Designing a minibinder against a YpoC family protein

The target is a YpoC family protein from Metabacillus fastidiosus.

Target sequence: MLNDNRLYNVPSCYQYEPFFLASATFPFTKQIDASDVLYTITEEPLFYDIQNSVKKQEVIKPWEEKFEYIPVVLNGWINVRNVLREKFKDRNINEHKDLVRKSITYFIISLHWLNDVPVQSLENINKAIEEFRLKPINCAERFLFIIKRPMQYHSFIQLEQLFTELEKLFYKELAMMRKRKGD

Starting minibinder: NSKVRSLFQELRRILRSGSKDPPTFFRKLRKLLKQMKKLAKKLKNKNNPASKKDIKKLKHAMKFIRNVMKFYRRYFGDDDFDFFDDDDDDDDR

Structure prediction before any mutation:
């Protein structure tokens, strides 16, 4: 599909652990059809937010179509969650830092998109969370706990709880939107 | 493959519109899931290397659709959603 193997430096405003290690790169990916979008959100969850920030190509803006794209992220979360549950049970989590990172990233993009905004920066993310109208209770403190110790089992349990609460908020918003269309 | 593209366009349309009637939304997704399964089997039987990417995309979308239907059942509570899990004979594992 894409023949362009160029890599771009991830902007410094995103270079905060656990999301990215220093000097991280991301691929240039030309988006052609809807199946590419589904795959891209699943495998590179920050792709559209970063592309919007760097403005090197026109891309879709999932935060403007949250009812279409948050379900894609939630699906990715469920699949990764199921794997991580087994890896924590087997005490094999240290080999799966990338999956843990992806799961945490799924949460933060879902929360931003629920509030109709892209992730523009990961610096001081707890302060950004505090400004959101739609969020789990005490979300900023709970998320900060997770990103400070992402490989701990208690962080994973907290992440599961946060996702459950985010799902409820999302589906409440969906039901309200459908009521307005039904009018 | 134009048929693959058409099925993904329909998926996008269903998700964007968000049916005000959960049974109607579920029926549309159920129909689409069956169409994707049929196409994936057809492409697999042709054994065309160019189809391998399309088959992978279809299988990924089918798993996604199943999860979306499970979410809807959880939050909108309709027993009409149950029969897919019992008779999933994809055997494409």
């Amino acid at each position: 599909m894409l023949n362009d193997n160029r890599l771009y430096n991830v902007p410094s405003c995103y270079q905060y652990e656990p999301f990215f290690l220093a000097s991280a790169t991301f691929p240039f990916t030309k988006q052609i059809d809807a199946s590419d979008v589904l795959y891209t959100i699943t495998e590179e969850p920050l792709f559209y937010d970063i592309q919007n920030s760097v403005k090197k190509q026109e891309v879709i803006k999932p935060w403007e179509e949250k009812f279409e794209y948050i379900p894609v992220v939630l699906n990715g979360w469920i699949n990764v969650r199921n794997v991580l549950r087994e890896k924590f049970k087997d005490r094999n989590i240290n080999e799966h830092k990338d999956l843990v990172r992806k799961s945490i990233t799924y949460f933060i993009i879902s929360l931003h998109w629920l509030n109709d905004v892209p992730v523009q920066s990961l610096e001081n993310i707890n302060k950004a969370i505090e400004e959101f109208r739609l969020k789990p209770i005490n979300c900023a403190e709970r998320f900060l706990f997770i990103i400070k110790r992402p490989m701990q089992y208690h962080s994973f349990i907290q992440l599961e709880q946060l996702f459950t609460e985010l799902e409820k908020l999302f589906y409440k918003e969906l039901a309200m939107m459908r009521k307005r269309k039904g009018d | 493959n134009s048929k693959v593209r058409s099925l993904f366009q329909e998926l996008r349309r269903i998700l964007r519109s968000g049916s005000k009637d959960p049974p109607t939304f579920f029926r549309k997704l159920r129909k689409l899931l069956k169409q994707m399964k049929k196409l994936a089997k057809k492409l697999k039987n042709k054994n065309n290397p160019a189809s391998k990417k399309d088959i992978k995309k279809l299988k990924h979308a089918m798993k996604f659709i199943r999860n979306v239907m499970k979410f809807y059942r959880r939050y909108f509570g309709d027993d009409d959603f149950d029969f897919f899990d019992d008779d999933d004979d994809d055997d494409d594992r």

All structures and binding effects here are model predictions, and experiments might show something different.

1. Q: What does R5E, in the binder's first helix, do? A: It is predicted to weaken binding. Arg5 has no steady contact with the target, and the variant cannot be placed reliably, so contacts do not explain the loss. One possibility is that the new negative charge is repelled by the target's nearby Asp33.

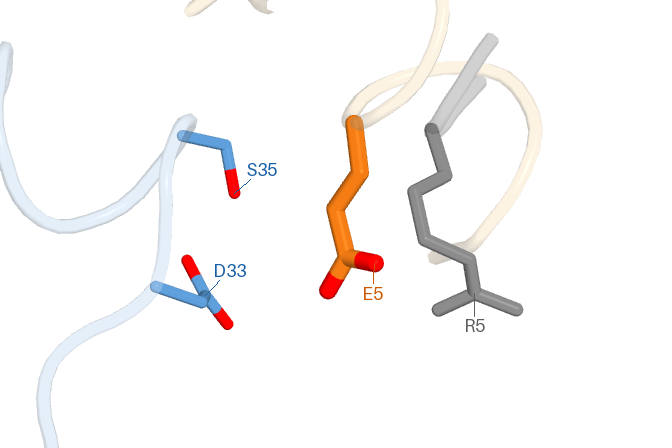
The R5E swap near target Asp33 and Ser35, with the old side chain gray, the new one orange and target residues blue. Only one of the repeated predictions is pictured each time, with dashes for its possible hydrogen bonds; only those that persist from model to model count as bonds in the text.

2. Q: How does F64R, in the third helix, fare? A: The variant is predicted to bind worse, and its position on the target is uncertain. Phe64 lies against the target's Leu38, Pro71, Val72 and Asn75. This mostly nonpolar patch probably suits a flat aromatic ring better than a flexible, charged chain.

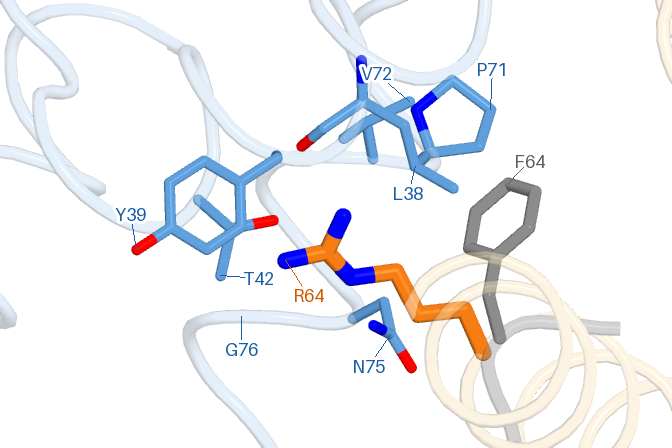
F64R, overlaid on the earlier pose, near target Leu38, Pro71, Val72 and Asn75.

3. Q: What happens when F8L, R16N and S19A are combined? A: Predicted binding is reduced, with no dependable pose. In the current lead, Phe8 rests on target Ser35 and Leu38, Arg16 forms salt bridges with Glu65 and Glu68, and the backbone of Ser19 hydrogen-bonds to Arg178. Losing the ring or the positive charge could be costly, while alanine can still make backbone bonds, but the swaps cannot be judged separately.

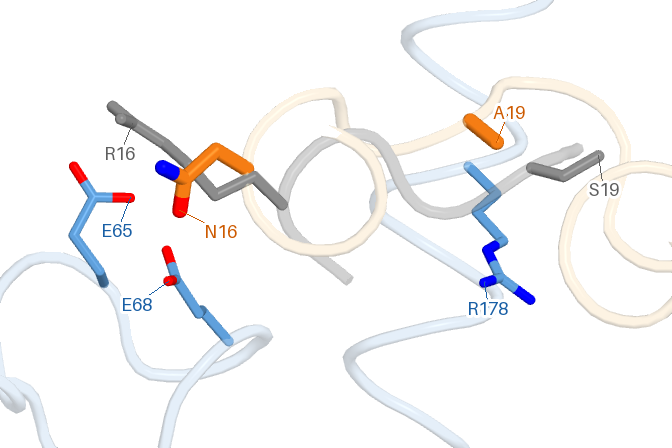
R16N and S19A, overlaid on the earlier pose, with target Glu65, Glu68 and Arg178.

4. Q: What is the effect of Y72V, in the third helix? A: It is predicted to impair binding. Tyr72 touches the target's Tyr171, Leu174 and Arg178 and also hydrogen-bonds to that arginine. The variant's placement is unclear, but valine may be too short to reach this surface, and its branching makes it less suited to a helix.

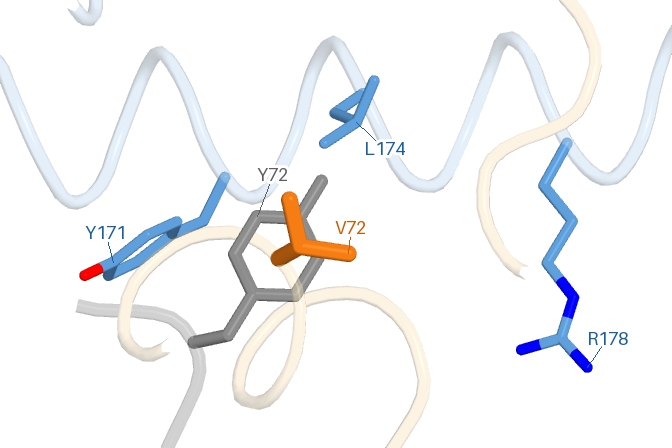
Y72V beside target Tyr171, Leu174 and Arg178.

5. Q: How does L15I, in the first helix, compare with the current lead? A: It is predicted to bind worse, leaving the docking in doubt. Leu15 leans against the target's Glu68. Isoleucine is the same size and similarly hydrophobic but branches closer to the backbone, which suggests that shape matters here.

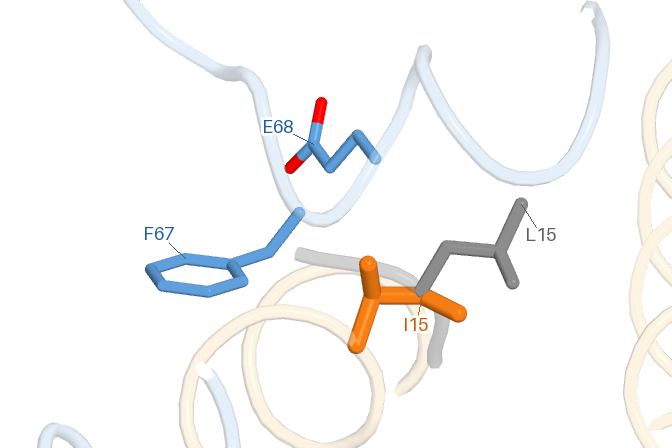
L15I next to target Phe67 and Glu68.

6. Q: What comes of F64I? A: This swap is predicted to diminish binding, and no trustworthy pose emerges. Isoleucine keeps the position nonpolar but probably cannot cover the target patch from Leu38 to Asn75 as Phe64 does. Together with F64R, this points to a need for the broad ring.

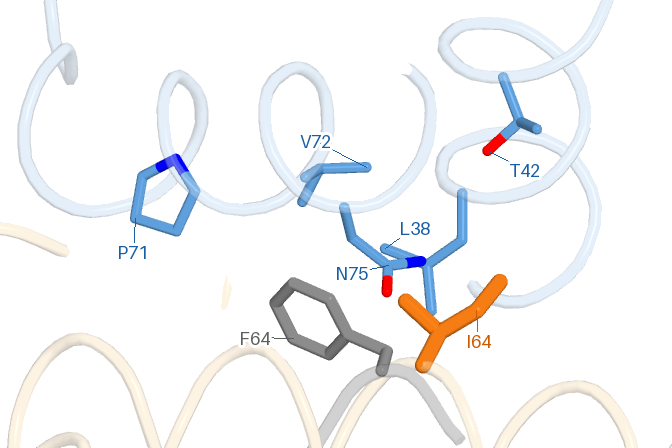
F64I among target Leu38, Thr42, Pro71, Val72 and Asn75.

7. Q: And L15F? A: Predicted binding is reduced, and the variant has no well-defined placement. A rigid ring may be awkward in the space where Leu15 meets target Glu68. Neither an isomer nor a larger hydrophobic residue matches leucine, consistent with a close fit.

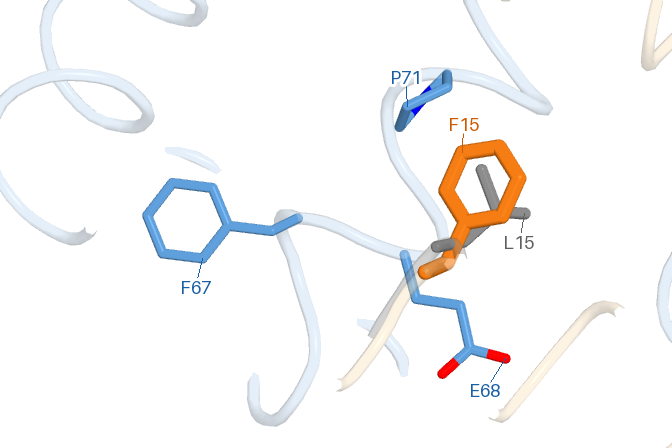
L15F near target Phe67, Glu68 and Pro71.

8. Q: What do R12A, K20Q and Y72G do together? A: They are predicted to weaken binding, and the pose is unresolved. Alanine cannot keep Arg12's salt bridge to target Glu68, and glycine removes the Tyr72 ring from Tyr171, Leu174 and Arg178 while possibly loosening the helix. Lys20, in a loop, touches target Gly182. This variant alone cannot apportion the loss.

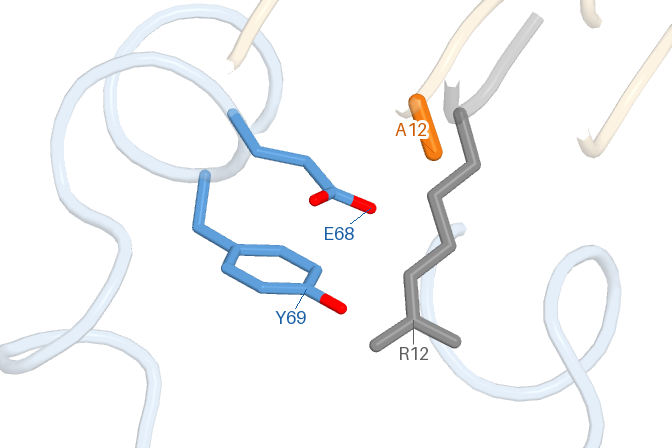
R12A with target Glu68 and Tyr69.

9. Q: How does a variant with L15N, K57Y and Y75K perform? A: It is predicted to bind far worse, with no credible docking. In the current lead, Leu15 meets target Glu68, Lys57 hydrogen-bonds to Ser35 and pairs with Asp36, and Tyr75 hydrogen-bonds to Glu167 while lying along Lys168 and Tyr171. The swaps disturb widely separated sites, and Lys75 may be repelled by target Lys168, though each one's share is unknown.

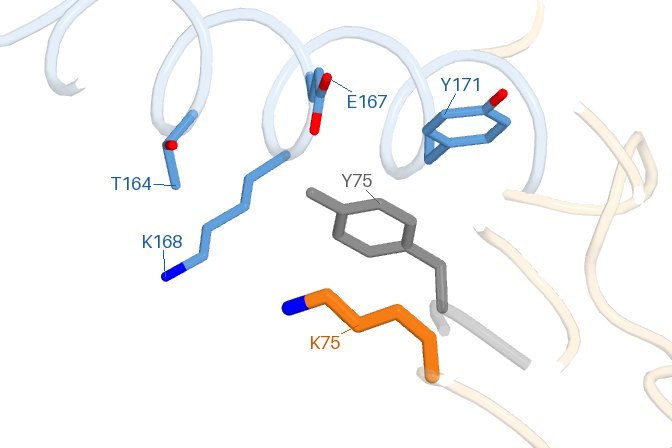
Y75K, overlaid on the earlier pose, near target Glu167, Lys168 and Tyr171.

10. Q: What follows from R16K, F71Y and F76L? A: The set is predicted to impair binding, and its geometry is uncertain. Lysine keeps Arg16's charge but may pair less well with target Glu65 and Glu68. Tyrosine adds a polar hydroxyl where Phe71 meets the target's Leu74, Ile78 and Tyr171, and leucine shrinks the side chain that rests on Ala175. Any of these could contribute.

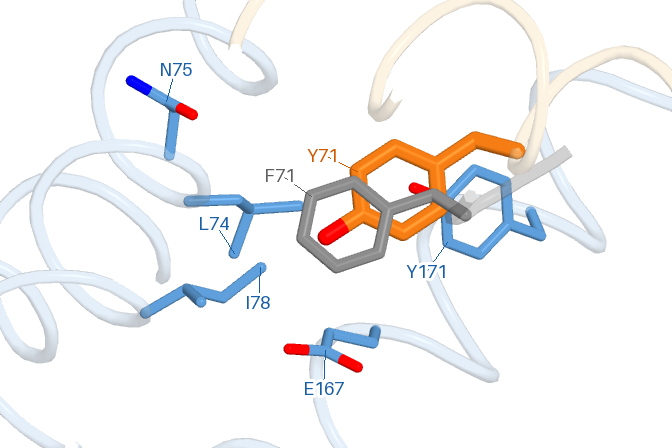
F71Y near target Leu74, Ile78 and Tyr171.

11. Q: What does the loop swap K20Q do by itself? A: It is predicted to improve binding. Where Lys20 only touches target Gly182, Gln20 hydrogen-bonds to the backbone of Arg178 and Lys179 and nestles against Arg178. A neutral amide plausibly suits this positively charged stretch better than lysine, and the loss in variant 8 probably came from the other swaps. K20Q is carried forward in the current lead.

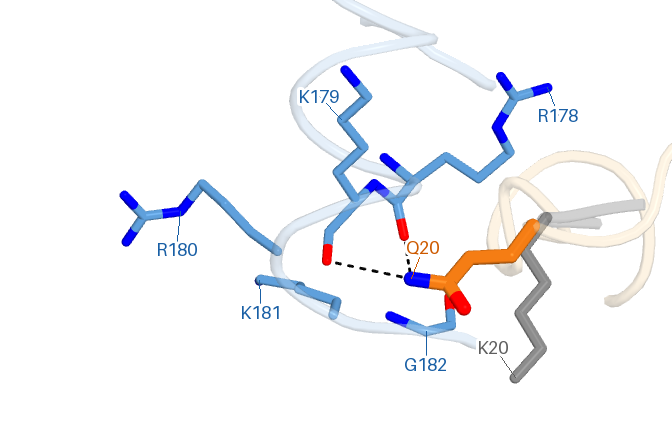
K20Q beside the target segment from Arg178 to Gly182.

12. Q: With Gln20 in place, what do R16Y, F71Y and Y72F bring? A: Predicted binding is sharply reduced, and the complex cannot be modelled with confidence. Tyr16 lacks the charge for Arg16's salt bridges to target Glu65 and Glu68, and Tyr71 again brings a hydroxyl toward Leu74 and Ile78. Y72F looks milder, since Tyr72 now just rests on target Leu174, but no swap is isolated.

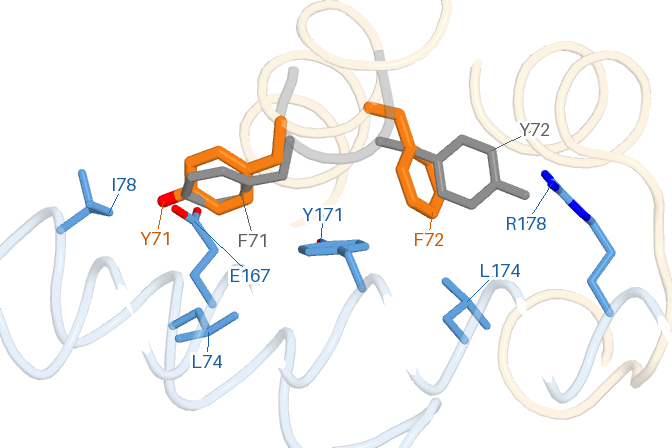
F71Y and Y72F, overlaid on the earlier pose, near target Ile78, Tyr171 and Leu174.

13. Q: How do Q20E, M69L and Y75H affect the design? A: They are predicted to weaken binding greatly, leaving no reliable pose. Glutamate cannot donate side-chain hydrogen bonds as Gln20 can to the target's backbone at Arg178 and Lys179. Histidine offers less surface than Tyr75 to Glu167, Lys168 and Tyr171. Met69 has no steady target contact, so that swap might act through the binder's fold. The cause remains open.

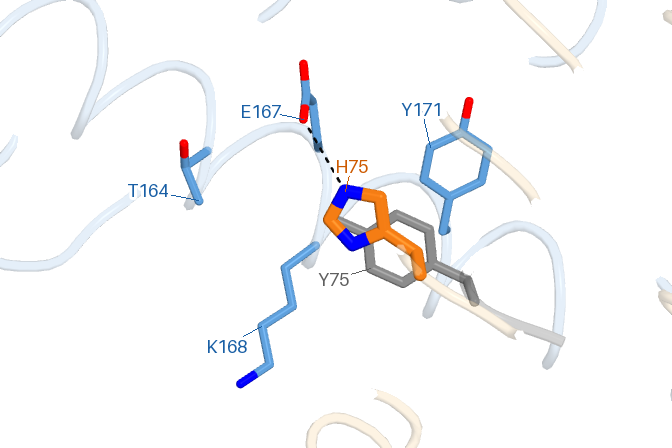
Y75H near target Glu167, Lys168 and Tyr171.

14. Q: What about H60F, Y75N and F76L, all in the third helix? A: Predicted binding is essentially unchanged. His60 only grazes target Thr42, whereas Phe60 settles against Leu38 and Thr42. The binder's new Asn75 keeps the hydrogen bond to Glu167 and contact with Tyr171 but loses Lys168. Leu76 gives up Phe76's packing on Tyr171, Leu174 and Ala175 and just brushes Arg178, while Arg16 loses its salt bridge to Glu65. Gains and losses may cancel, and the current lead stays.

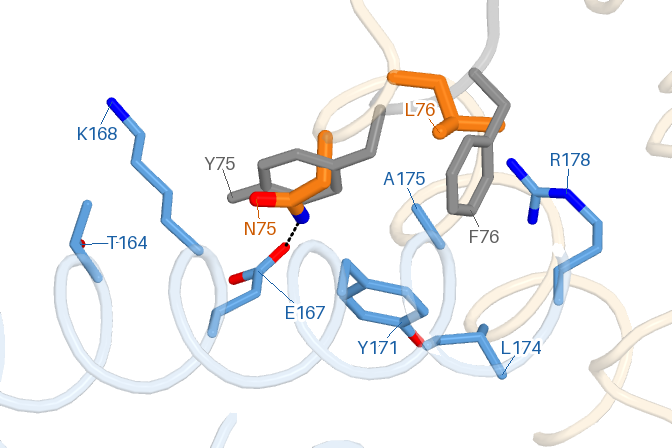
Y75N and F76L with target Glu167, Tyr171, Leu174, Ala175 and Arg178.

15. Q: What is the result of R12F, K63S and F71L? A: The variant is predicted to bind far better. Arg12's salt bridge to target Glu68 and hydrogen bond to Tyr69 give way to Phe12 packing against Val37, Glu68 and Tyr69. Ser63 drops Lys63's hydrogen bond to Asn79 and hardly reaches target Asn75. Leu71 keeps Phe71's contacts with Ile78 and Tyr171 but not Leu74 or Glu167. Elsewhere, Arg5 gains a salt bridge to Asp33. Burying nonpolar surface under Phe12 is a plausible explanation, though credit belongs to the set. All three swaps join the current lead.

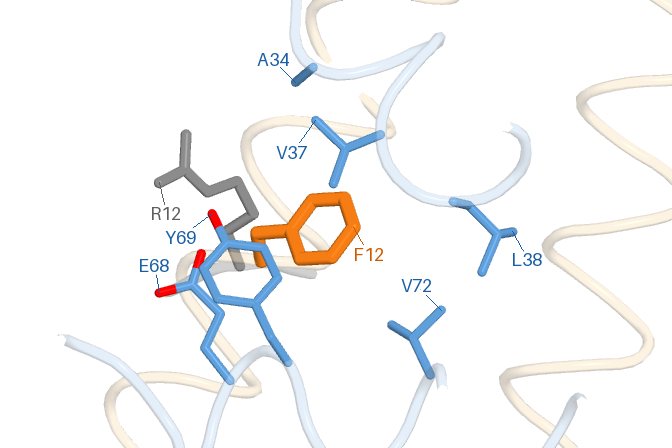
R12F among target Val37, Leu38, Glu68 and Tyr69.

16. Q: What do R13T, G18A and Y72H change? A: Predicted binding stays about the same. Neither Arg13 nor Thr13 steadily contacts the target, and Ala18, like Gly18, only skims Leu174. His72 trades Tyr72's contact with Leu174 for packing and a hydrogen bond with Tyr171, so a smaller ring seems acceptable here. Arg16 again loses its pairing with target Glu65. These swaps are not kept.

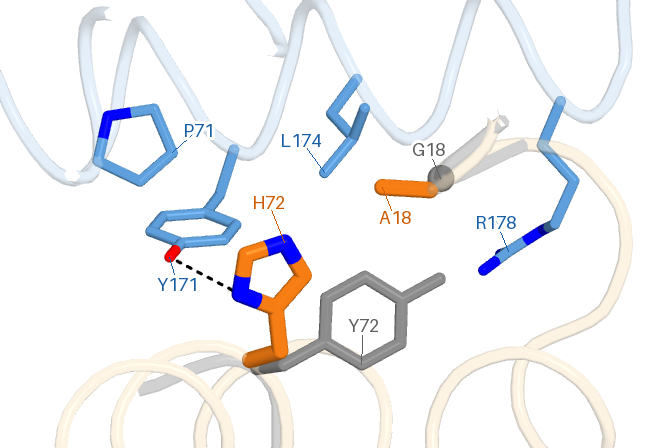
Y72H and G18A near target Tyr171, Leu174 and Arg178.

17. Q: How does the current lead respond to F12H, S19K and N67K? A: The swaps are predicted to diminish binding substantially. His12 hydrogen-bonds to target Glu68 and touches Ala34 and Tyr69, but lacks Phe12's contact with Val37. Lys19 reaches Met177, whereas Ser19 grazes Arg178, and Lys67 hydrogen-bonds to Asn79 in place of Asn67's bond to target Asn75. The binder shifts, pulling His60 off Leu38 and Thr42, and Leu71 off Ile78. The new contacts apparently cannot repay the lost packing.

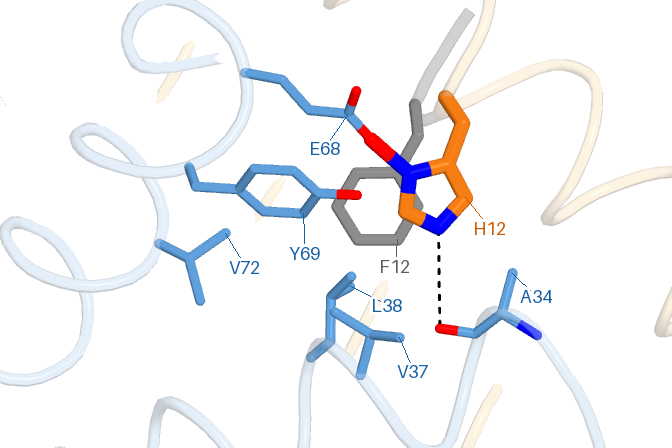
F12H among target Ala34, Val37, Glu68 and Tyr69.

18. Q: What does L15R do? A: It is predicted to impair binding severely. Arg15 touches target Glu68, as Leu15 does, and hydrogen-bonds to its backbone without forming a salt bridge. Asn67 gains contact with target Ile78, and Leu71 with Leu74, but Arg5 loses Asp33 and Phe8 loses Ala34. As with the other swaps here, replacing leucine's shape may unsettle how the first helix sits.

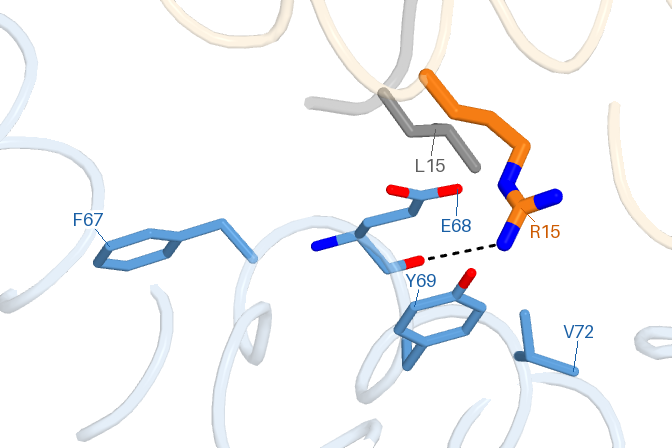
L15R near target Phe67, Glu68, Tyr69 and Val72.

The best design overall is variant 15, carrying R12F, K20Q, K63S and F71L. It has a confidently modelled interface and is predicted to bind far better than the start.

Final sequence: NSKVRSLFQELFRILRSGSQDPPTFFRKLRKLLKQMKKLAKKLKNKNNPASKKDIKKLKHAMSFIRNVMKLYRRYFGDDDFDFFDDDDDDDDR

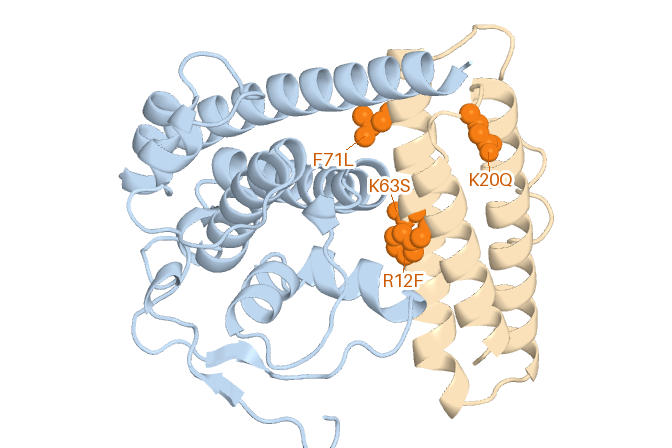
The final complex, with the target pale blue, the binder pale orange and side chains that differ from the start as orange spheres.

For this target, the predictions favor nonpolar packing bordered by complementary charges. In the binder's first helix, that means aromatic rings at Phe8 and Phe12 against the target's Ala34 to Leu38 stretch and Tyr69, with leucine at position 15. In the third helix, Phe64 covers target Leu38, Pro71 and Val72, while Leu71, Tyr72, Tyr75 and Phe76 cover Ile78, Tyr171, Leu174 and Ala175. Histidine at 72, asparagine at 75 and leucine at 76 appear tolerable in the combinations tried.

Around this core, positive binder residues meet acidic target residues: Arg5 with Asp33, Arg16 with Glu65 and Glu68, Lys57 with Asp36, and Arg74 with Glu167. The binder's Asn67 adds a hydrogen bond to target Asn75. Neutral glutamine is favored over lysine at position 20, although its hydrogen bonds do not persist in the final model.

The predictions argue against replacing Leu15 or Phe64, an acidic residue at position 5, and valine at 72. More tentatively, since the evidence comes from combined swaps, they discourage replacing Arg16 or putting tyrosine at 71.